Interviewer: The target is a bacterial polymerase/histidinol phosphatase N-terminal domain-containing protein: MILNLDLHAHSRFSSDGVSEPEEMVAVAKARGLHGFAITDHNTSACVEYFESKGLLRADGEPVDGFLIIPGQEISTREGHLLALGIRLPDLKGIPAAEAVELIHKQGGIAIPPHPYDSFRAGIRESVLDTLPFDALEVFNAATTFRRWNQQAFDYAERRGLPMTAASDSHHVEALGVSYSILDAETFNVAGVLKAVVKHPRLQQRYLTRKEALRKTFNNVFRFGARKKAKAKAEAQATAAASIPRA

Our starting template is a 67-residue minibinder: SLEKLLKLKIRVNGHFVPPVRGADASLILSSFNDEDSDEEAIEKAIEYLKKEFKKMAKERGFDIEFI

Predicted complex (target, then binder):
């Protein structure tokens, strides 16, 4: 069956993410996704959160026709590495080769994200040549410069590697703007992991300028409003304290 | 360079806000890919950010300043 999946997404459990987990599910469904991988930086806390809410099943089956795939974006010594289909502890700083080995021992798949993006900790080509990863993320909707997606594509094409596309969303509006199109034998985590290595098709879209600015926009104005309200409250308290007592 | 965007200082209602983070800077820049150079893309992104933030500040009655 054909599944539309965003295999790279962050929640508020990433220090740089602001997406609420339930909103991620709602937005993904509204965009016609069959699921997404939850790949927060160096943590499985959102996987545990989804499980505690009955939105992710330990047996890897979907809930109400929607599949959340456990995962993590590991900050390895050599750069970022996606682990999909498994639940891992914080492995920050682990050598990339050891991370790939651990992922495979646990039955997961390893996908280097945004490999040519030096501002996003992409693993360099000379290291990629030595790693037995399962697919390459050749399209990242948040790549700093779009030519770096082309370079990743060219590398994967030269190597005959399976390719993925994903949003790398850090706010809900970005979730599912790009995704992978999988021909999976079964609609569950195991079926997805098998389908990823069978050369998925790619839905490739970048955010518009307005969409891309909105997260920063909301942060800046929310912060300014909080500071203004706090300063006003402090001024009122000071003024009240300085009123003479007759 | 990207540093220009990361170091952009913004004051809203008299208070400095946290700077644009690296991942957010990358996301913004990804939408300015039609420029001839990385530096030109960065400058256009900063110009667009200032224009849109000034517009929103005016609409919401906020004072905004770029330093």
């Amino acid at each position: 069956m054909i599944l539309n999946l965003d295999l790279h997404a962050h929640s508020r459990f990433s220090s740089d993410g602001v997406s609420e987990p339930e909103e991620m599910v709602a937005v993904a469904k509204a965009r016609g996704l069959h699921g997404f991988a939850i790949t927060d930086h160096n943590t499985s806390a959102c996987v545990e959160y989804f499980e505690s809410k009955g939105l992710l099943r330990a047996d890897g089956e979907p809930v109400d026709g929607f599949l959340i795939i456990p995962g993590q974006e590991i900050s390895t010594r050599e750069g970022h590495l996606l682990a999909l289909g498994i639940r891992l502890p914080d492995l920050k700083g682990i050598p990339a080769a050891e991370a790939v080995e651990l992922i495979h021992k646990q039955g997961g798949i390893a996908i280097p994200p945004h490999p040519y993006d030096s501002f996003r900790a992409g693993i360099r080509e000379s290291v990629l040549d030595t790693l037995p990863f399962d697919a390459l993320e050749v399209f990242n909707a948040a790549t700093t410069f779009r030519r770096w997606n082309q370079q990743a594509f060219d590398y994967a094409e030269r190597r005959g590697l399976p390719m993925t596309a994903a949003s790398d969303s850090h706010h809900v509006e970005a979730l599912g703007v790009s995704y992978s199109i999988l021909d999976a034998e079964t609609f569950n985590v195991a079926g997805v992991l098998k389908a990823v290595v069978k050369h998925p098709r790619l839905q490739q879209r970048y955010l518009t300028r307005k969409e891309a600015l909105r997260k920063t926009f909301n942060n800046v104005f929310r912060f300014g409003a909080r500071k203004k309200a706090k300063a006003k409250a402090e001024a009122q308290a000071t003024a009240a304290a300085s009123i003479p007592r007759a | 360079s990207l540093e220009k965007l990361l170091k952009l200082k913004i004051r809203v209602n008299g208070h400095f806000v946290p700077p644009v983070r690296g991942a957010d800077a990358s996301l913004i820049l990804s939408s300015f890919n039609d420029e001839d150079s990385d530096e030109e893309a960065i400058e256009k992104a900063i110009e667009y950010l200032k224009k849109e933030f000034k517009k929103m500040a005016k609409e919401r009655g906020f004072d905004i300043e770029f330093i």

Where does it sit?

Designer: Across a largely polar target loop, A141 to R147, and a helical stretch bearing charged R209 and K215 and hydrophobic L213, F217, V220, F221 and F223. All structures and binding outcomes here are computed, not measured. Residues numbered above 67 are the target's; the rest are the binder's unless I say otherwise.

Interviewer: F16 grazes F223, and N33 rests against R146. Gain, loss or no change from F16E/N33S?

Designer: A predicted loss. S33 adds a hydrogen bond to R146's backbone, but E16 disengages, as do I10 and V12. Charge may suit that hydrophobic edge poorly.

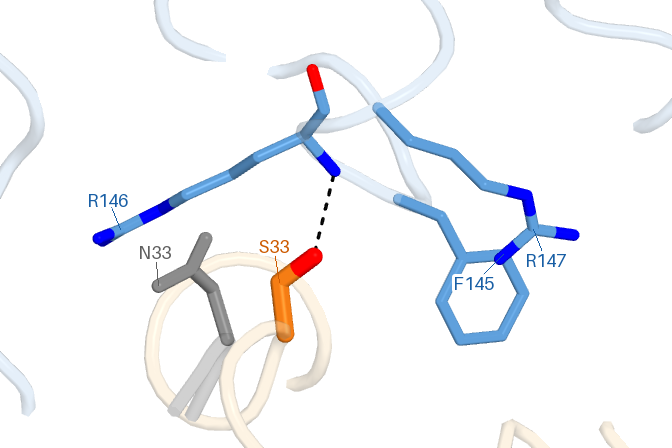
N33S near F145, R146 and R147, with the old side chain gray, the new orange and target residues blue. Each close-up shows one of several predicted models, with close polar atoms joined by dashes; some don't hold up in repeat predictions, and the text doesn't count them.

Interviewer: V12 touches G224, R21 the target's S15 and D16, L29 T144, and A41 just reaches F145. Is V12A/R21Q/L29K/A41G stronger or weaker?

Designer: Weaker, as modelled. The pose shifts, A12 only brushes F221, and the other three hold no lasting contact, so the cost may be shared.

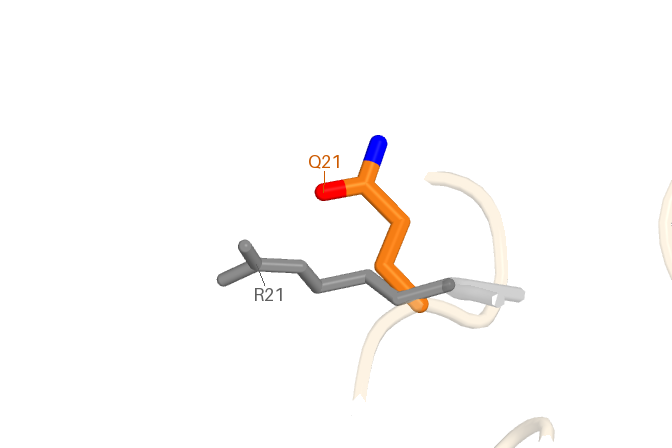
R21Q, with the old binder laid onto the new pose.

Interviewer: I28 and F53 meet L213, and F53 also covers T216, F217 and V220. Would I28H/F53V help engagement?

Designer: No, it should hinder it. H28 hydrogen-bonds to T216, but V53 keeps only F217. Valine may be too short to span this patch.

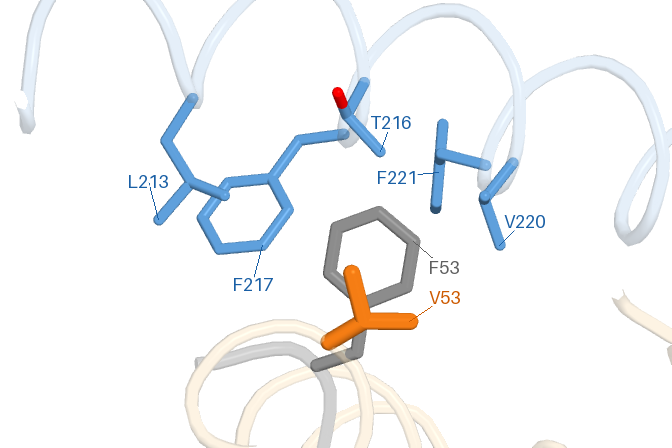
F53V beside L213, T216, F217, V220 and F221.

Interviewer: S26 touches R120 and hydrogen-bonds to T144; L27 lies against A142, L207 and A212. Gain or loss from S26R/L27F?

Designer: Essentially no predicted change. F27 reaches A141, S169 and A174, while R26 loses T144 and sits near positive R120. The effects may cancel.

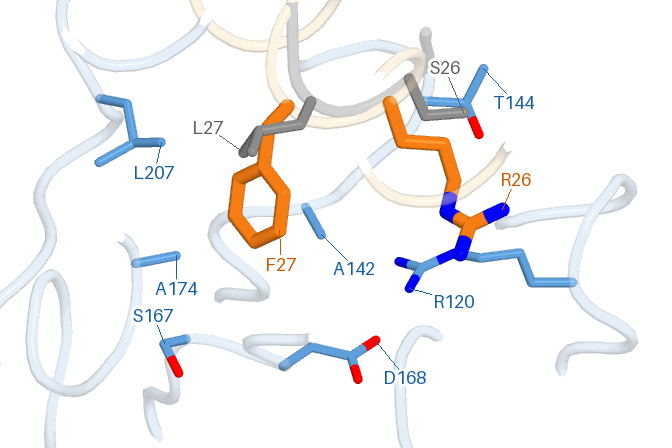
S26R/L27F among R120, A142, T144, A174 and L207.

Interviewer: F32 leans on R209, and S26 has its T144 bond. Stronger or weaker with S26A/F32H?

Designer: Predicted weaker. Alanine lacks the hydroxyl for that bond, and H32 leaves R209. Either could be responsible.

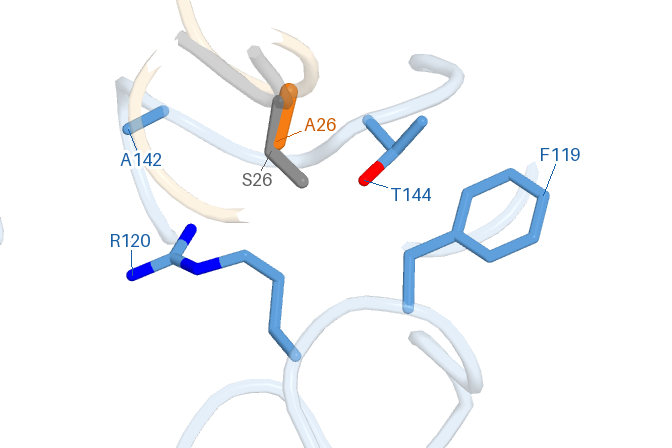
S26A near F119, R120, A142 and T144.

Interviewer: S30's backbone bonds to R146, and F53 spans L213 to V220. Would S30N/F53L help?

Designer: Yes, it should, and this becomes the template. N30 keeps that bond and adds others to the backbones of A141 and T143, while L53 holds F217 and V220. The longer amide plausibly reaches the loop as leucine preserves hydrophobic cover, though neither mutation is isolated.

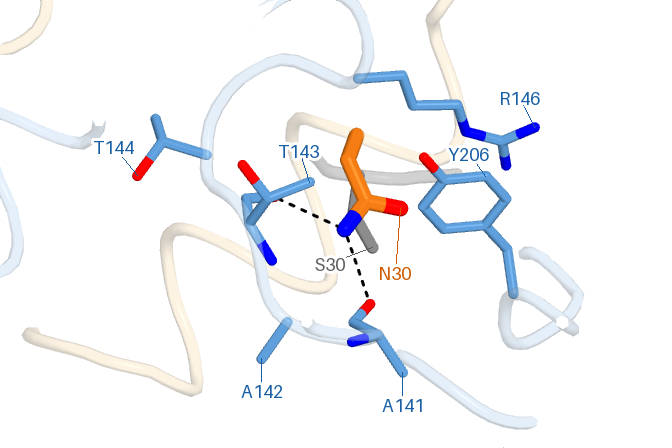
S30N beside A141, T143, R146 and Y206.

Interviewer: A23 touches H170; D36 and E59 have no stable partner. Any gain or loss from A23N/D36E/E59K?

Designer: No real change is predicted. N23 hydrogen-bonds to H170 and D168's backbone, and the others stay free. New bonds may merely repay the cost of displacing water.

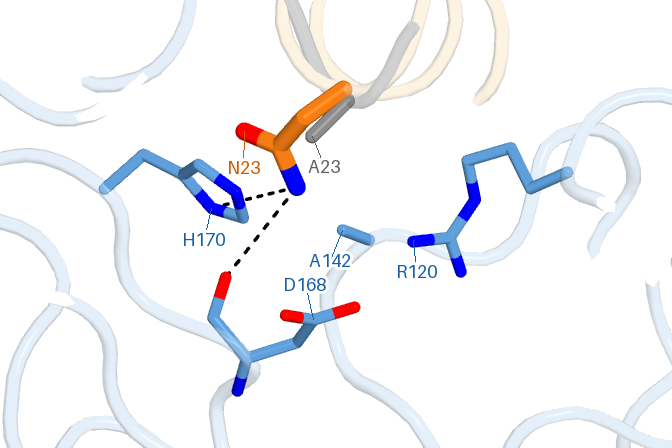
A23N near R120, D168 and H170.

Interviewer: L2 meets F119, A23 H170, and E52 L213 and F217. F62 covers F221, G224, A225 and K228. Is L2Y/A23E/E52I/F62I stronger or weaker?

Designer: Weaker, by prediction. Y2 keeps F119 and E23 forms a salt bridge with K215, but I52 retains only F217 and I62 only F221. Lost packing may outweigh the bridge.

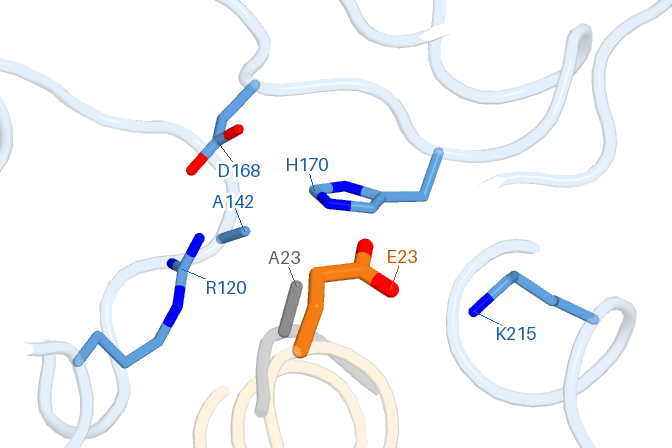
A23E near R120, H170 and K215.

Interviewer: V17 touches F223, A23 touches H170, and D36 is free. Would V17F/A23N/D36E help?

Designer: It should, and all three carry forward. F17 spreads over N219, V220 and F223, N23 bonds to H170, and E36 stays free. Since A23N/D36E changed little alongside E59K, the larger ring is the likeliest contributor.

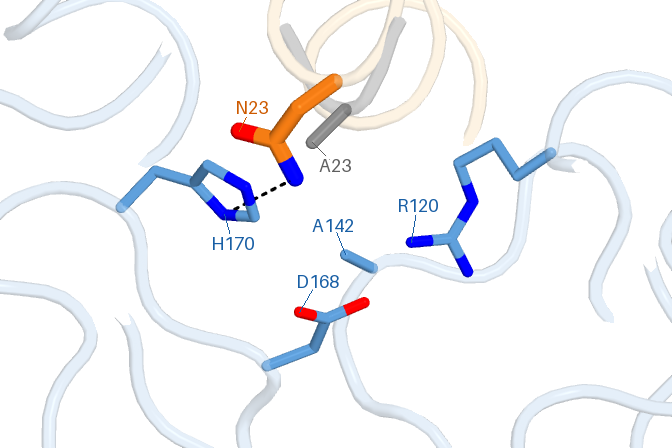
A23N beside A142, D168 and H170.

Interviewer: R21 is now unengaged, N33 meets F145 and R146, and L49 skims L213 and T216. Gain or loss from R21D/N33S/L49F?

Designer: Neither, in the model. F49 settles against L213, T216 and F217, and S33 bonds to R146's backbone. D21 pairs with K215 but approaches the target's D16, where repulsion may offset any benefit.

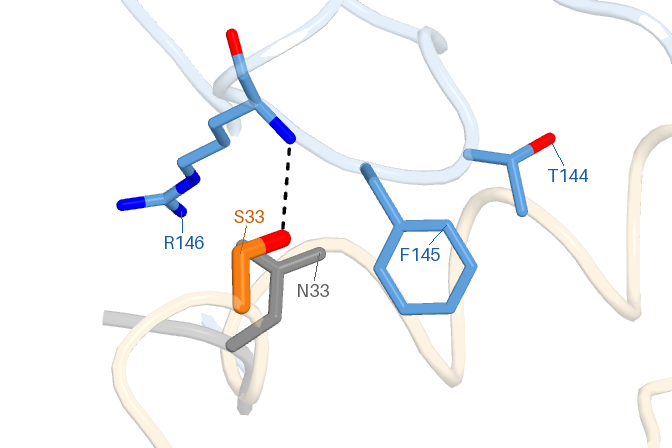
N33S beside T144, F145 and R146.

Interviewer: N23 bonds to H170, and N30 to T143 and R146. L27 touches A142, L207 and A212, and N33 touches F145 and R146. Stronger or weaker with N23R/L27F/N30Q/N33L?

Designer: Far weaker, as predicted. R23 bridges to the target's D16 and D168 but nears positive R120, and F27 trades A212 for H170. Q30 bonds only to A141, and L33 loses R146. Disrupting the loop's polar network is a plausible cause.

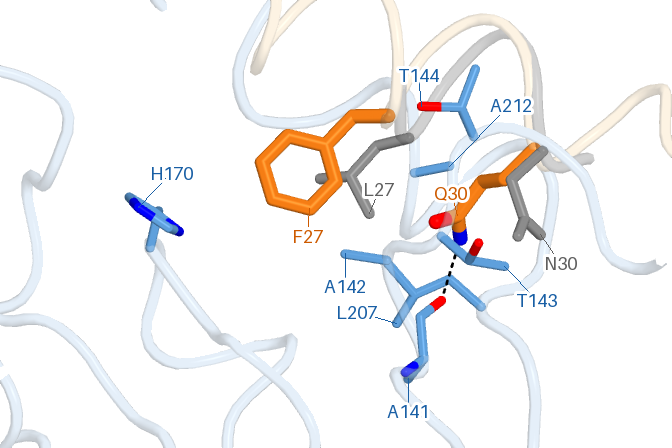
N30Q/L27F among A141, A142, T143, H170 and L207.

Interviewer: D24 pairs with K215, I28 and E52 touch L213, and L29 grazes T144. Would D24E/I28A/L29M/E52P help?

Designer: No, it should hinder engagement badly. E24 keeps the salt bridge and M29 contacts T144 and F145, but A28 loses L213. P52 still touches L213, yet proline probably strains the binder's third helix.

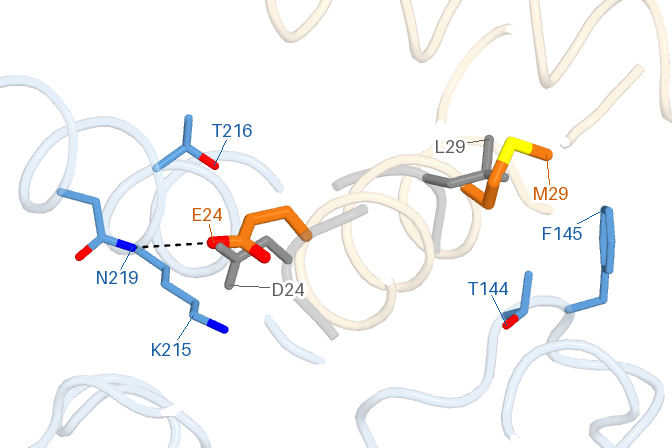
D24E/L29M near T144, F145, K215 and N219.

Interviewer: N33 meets F145 and R146, S37 is free, and M56 covers F217, V220 and F221. Gain or loss from N33S/S37P/M56A?

Designer: A large predicted loss. The mutant cannot be placed reliably, so there are no contacts to read. Removing methionine's hydrophobic reach is one suspect; stiffening a loop with proline is another.

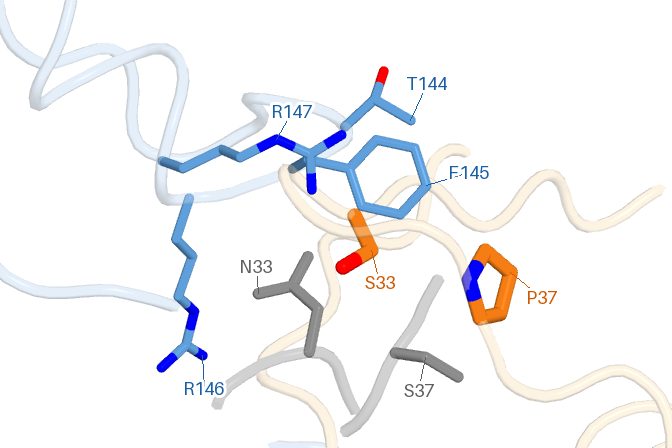
N33S/S37P laid onto the earlier pose, near T144, F145, R146 and R147.

Interviewer: H15 touches F223 and K227, L49 skims L213 and T216, and I42 and A57 lack steady partners. Is H15Y/I42E/L49F/A57G stronger or weaker?

Designer: Predicted stronger, making it the template. Y15 keeps both partners, F49 presses on L213, T216 and F217, G57 brushes F221, and E42 stays free. Broader aromatic packing may help, but L49F appeared in a neutral mutant too, so it cannot take sole credit.

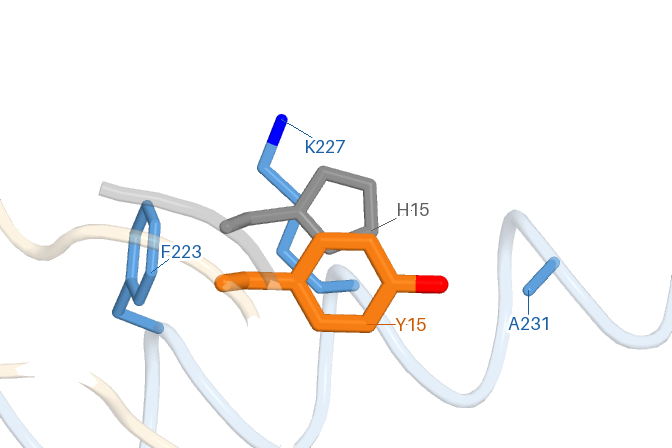
H15Y beside F223, K227 and A231.

Interviewer: I28 touches L213, while R21 and S37 are unengaged. Would R21D/I28L/S37P help?

Designer: No, it should hinder binding. D21 pairs with K215, L28 keeps L213, and P37 stays free. However, S31 loses a bond to R209 and N33 its packing against R146, perhaps because proline reshapes their loop.

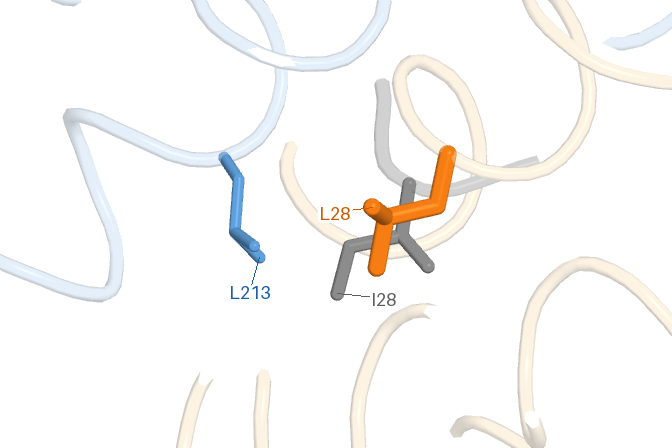
I28L beside L213.

Interviewer: Y15 meets F223 and K227, L27 meets A142 and A212, and I28 meets L213. Gain or loss from Y15W/L27R/I28L?

Designer: About the same predicted binding. W15 adds K228, L28 keeps L213, and R27 lies along L207 and A212, near positive K215. Arginine's hydrocarbon stem may stand in for leucine.

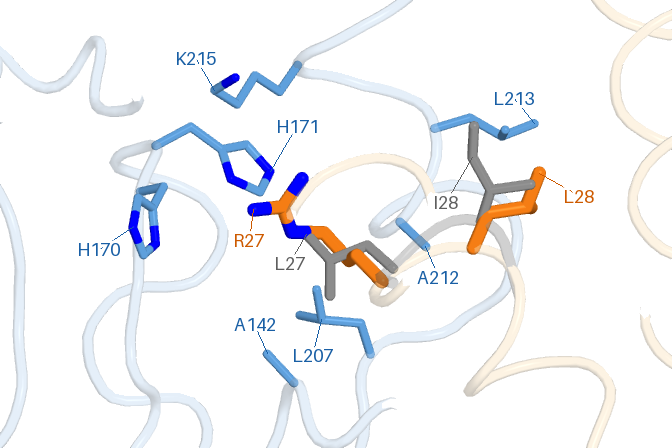
L27R/I28L among L207, A212, L213 and K215.

Interviewer: S26 bonds to T144 and N33 to R146, while F49 and L53 cover the patch from L213 to F221. Stronger or weaker with S26G/N33F/F49L/L53K?

Designer: Far weaker in the prediction, with no trustworthy pose. Putting lysine against hydrophobic residues while removing polar loop contacts probably harms both parts of the interface.

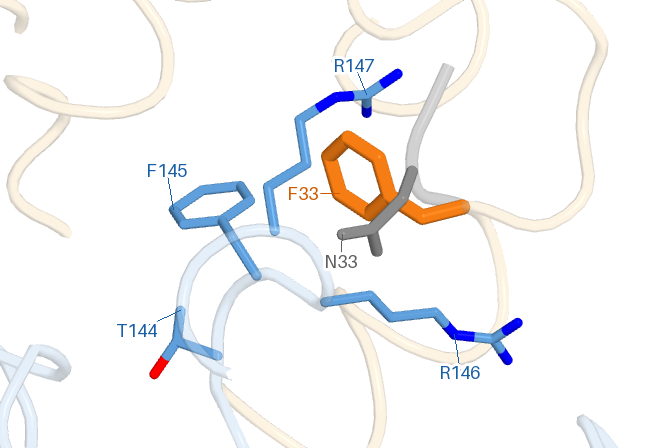
N33F near T144, F145, R146 and R147.

Interviewer: S1 grazes F119, S31 hydrogen-bonds to R209, and E52 touches F217. Would S1G/S31N/E52F help?

Designer: No, I expect it to hinder. G1 still grazes F119, N31 redirects its bonds to R146 and L207, and F52 adds L213. But F49 loses F217, and L53 and M56 lose F221, so the new ring may displace its neighbors.

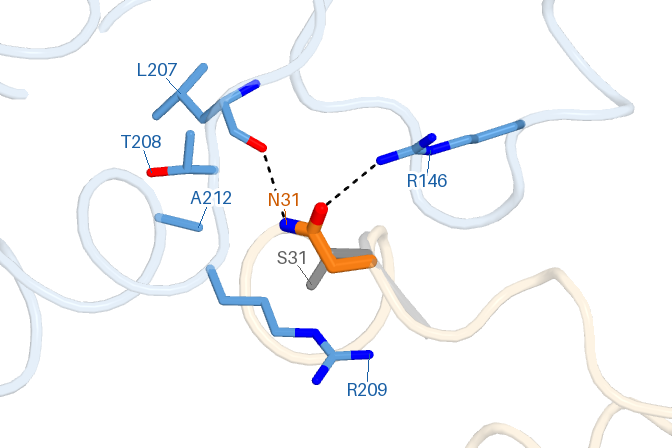
S31N near R146, L207 and R209.

Interviewer: Which design comes out best?

Designer: The one carrying H15Y/V17F/A23N/S30N/D36E/I42E/L49F/F53L/A57G, predicted to bind far better than the start, with a confidently modelled interface: SLEKLLKLKIRVNGYFFPPVRGNDASLILNSFNDEESDEEAEEKAIEYFKKELKKMGKERGFDIEFI

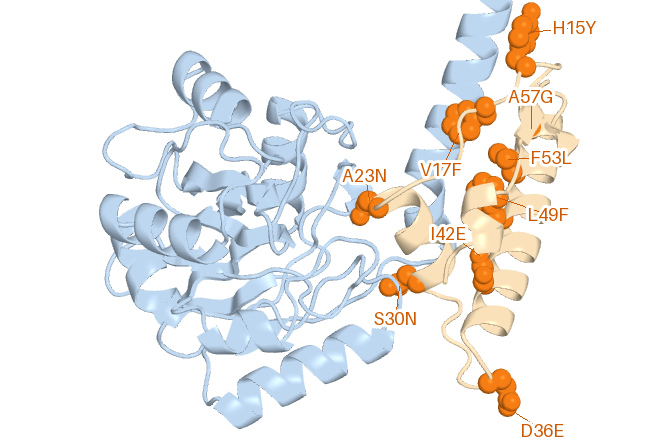
The final complex, with the target pale blue, the binder pale orange and mutated side chains as orange spheres.

Interviewer: So what does this target want?

Designer: The predictions favor broad hydrophobic cover of its helical face: aromatics at 15 and 17 around F223, and I28, F49, L53, M56 and F62 along L213 to F221. At the target loop they favor compact hydrogen-bonding residues, S26, N30 and N33, with S31 holding R209 and acidic D24 and D38 pairing with K215 and R147.

They disfavor mutants that strip down hydrophobic contacts, put charge at 53, or introduce proline at 37 or 52, although those mutations always came with others. An extra hydrogen bond or salt bridge does not guarantee a predicted gain, so preserve the packing around it.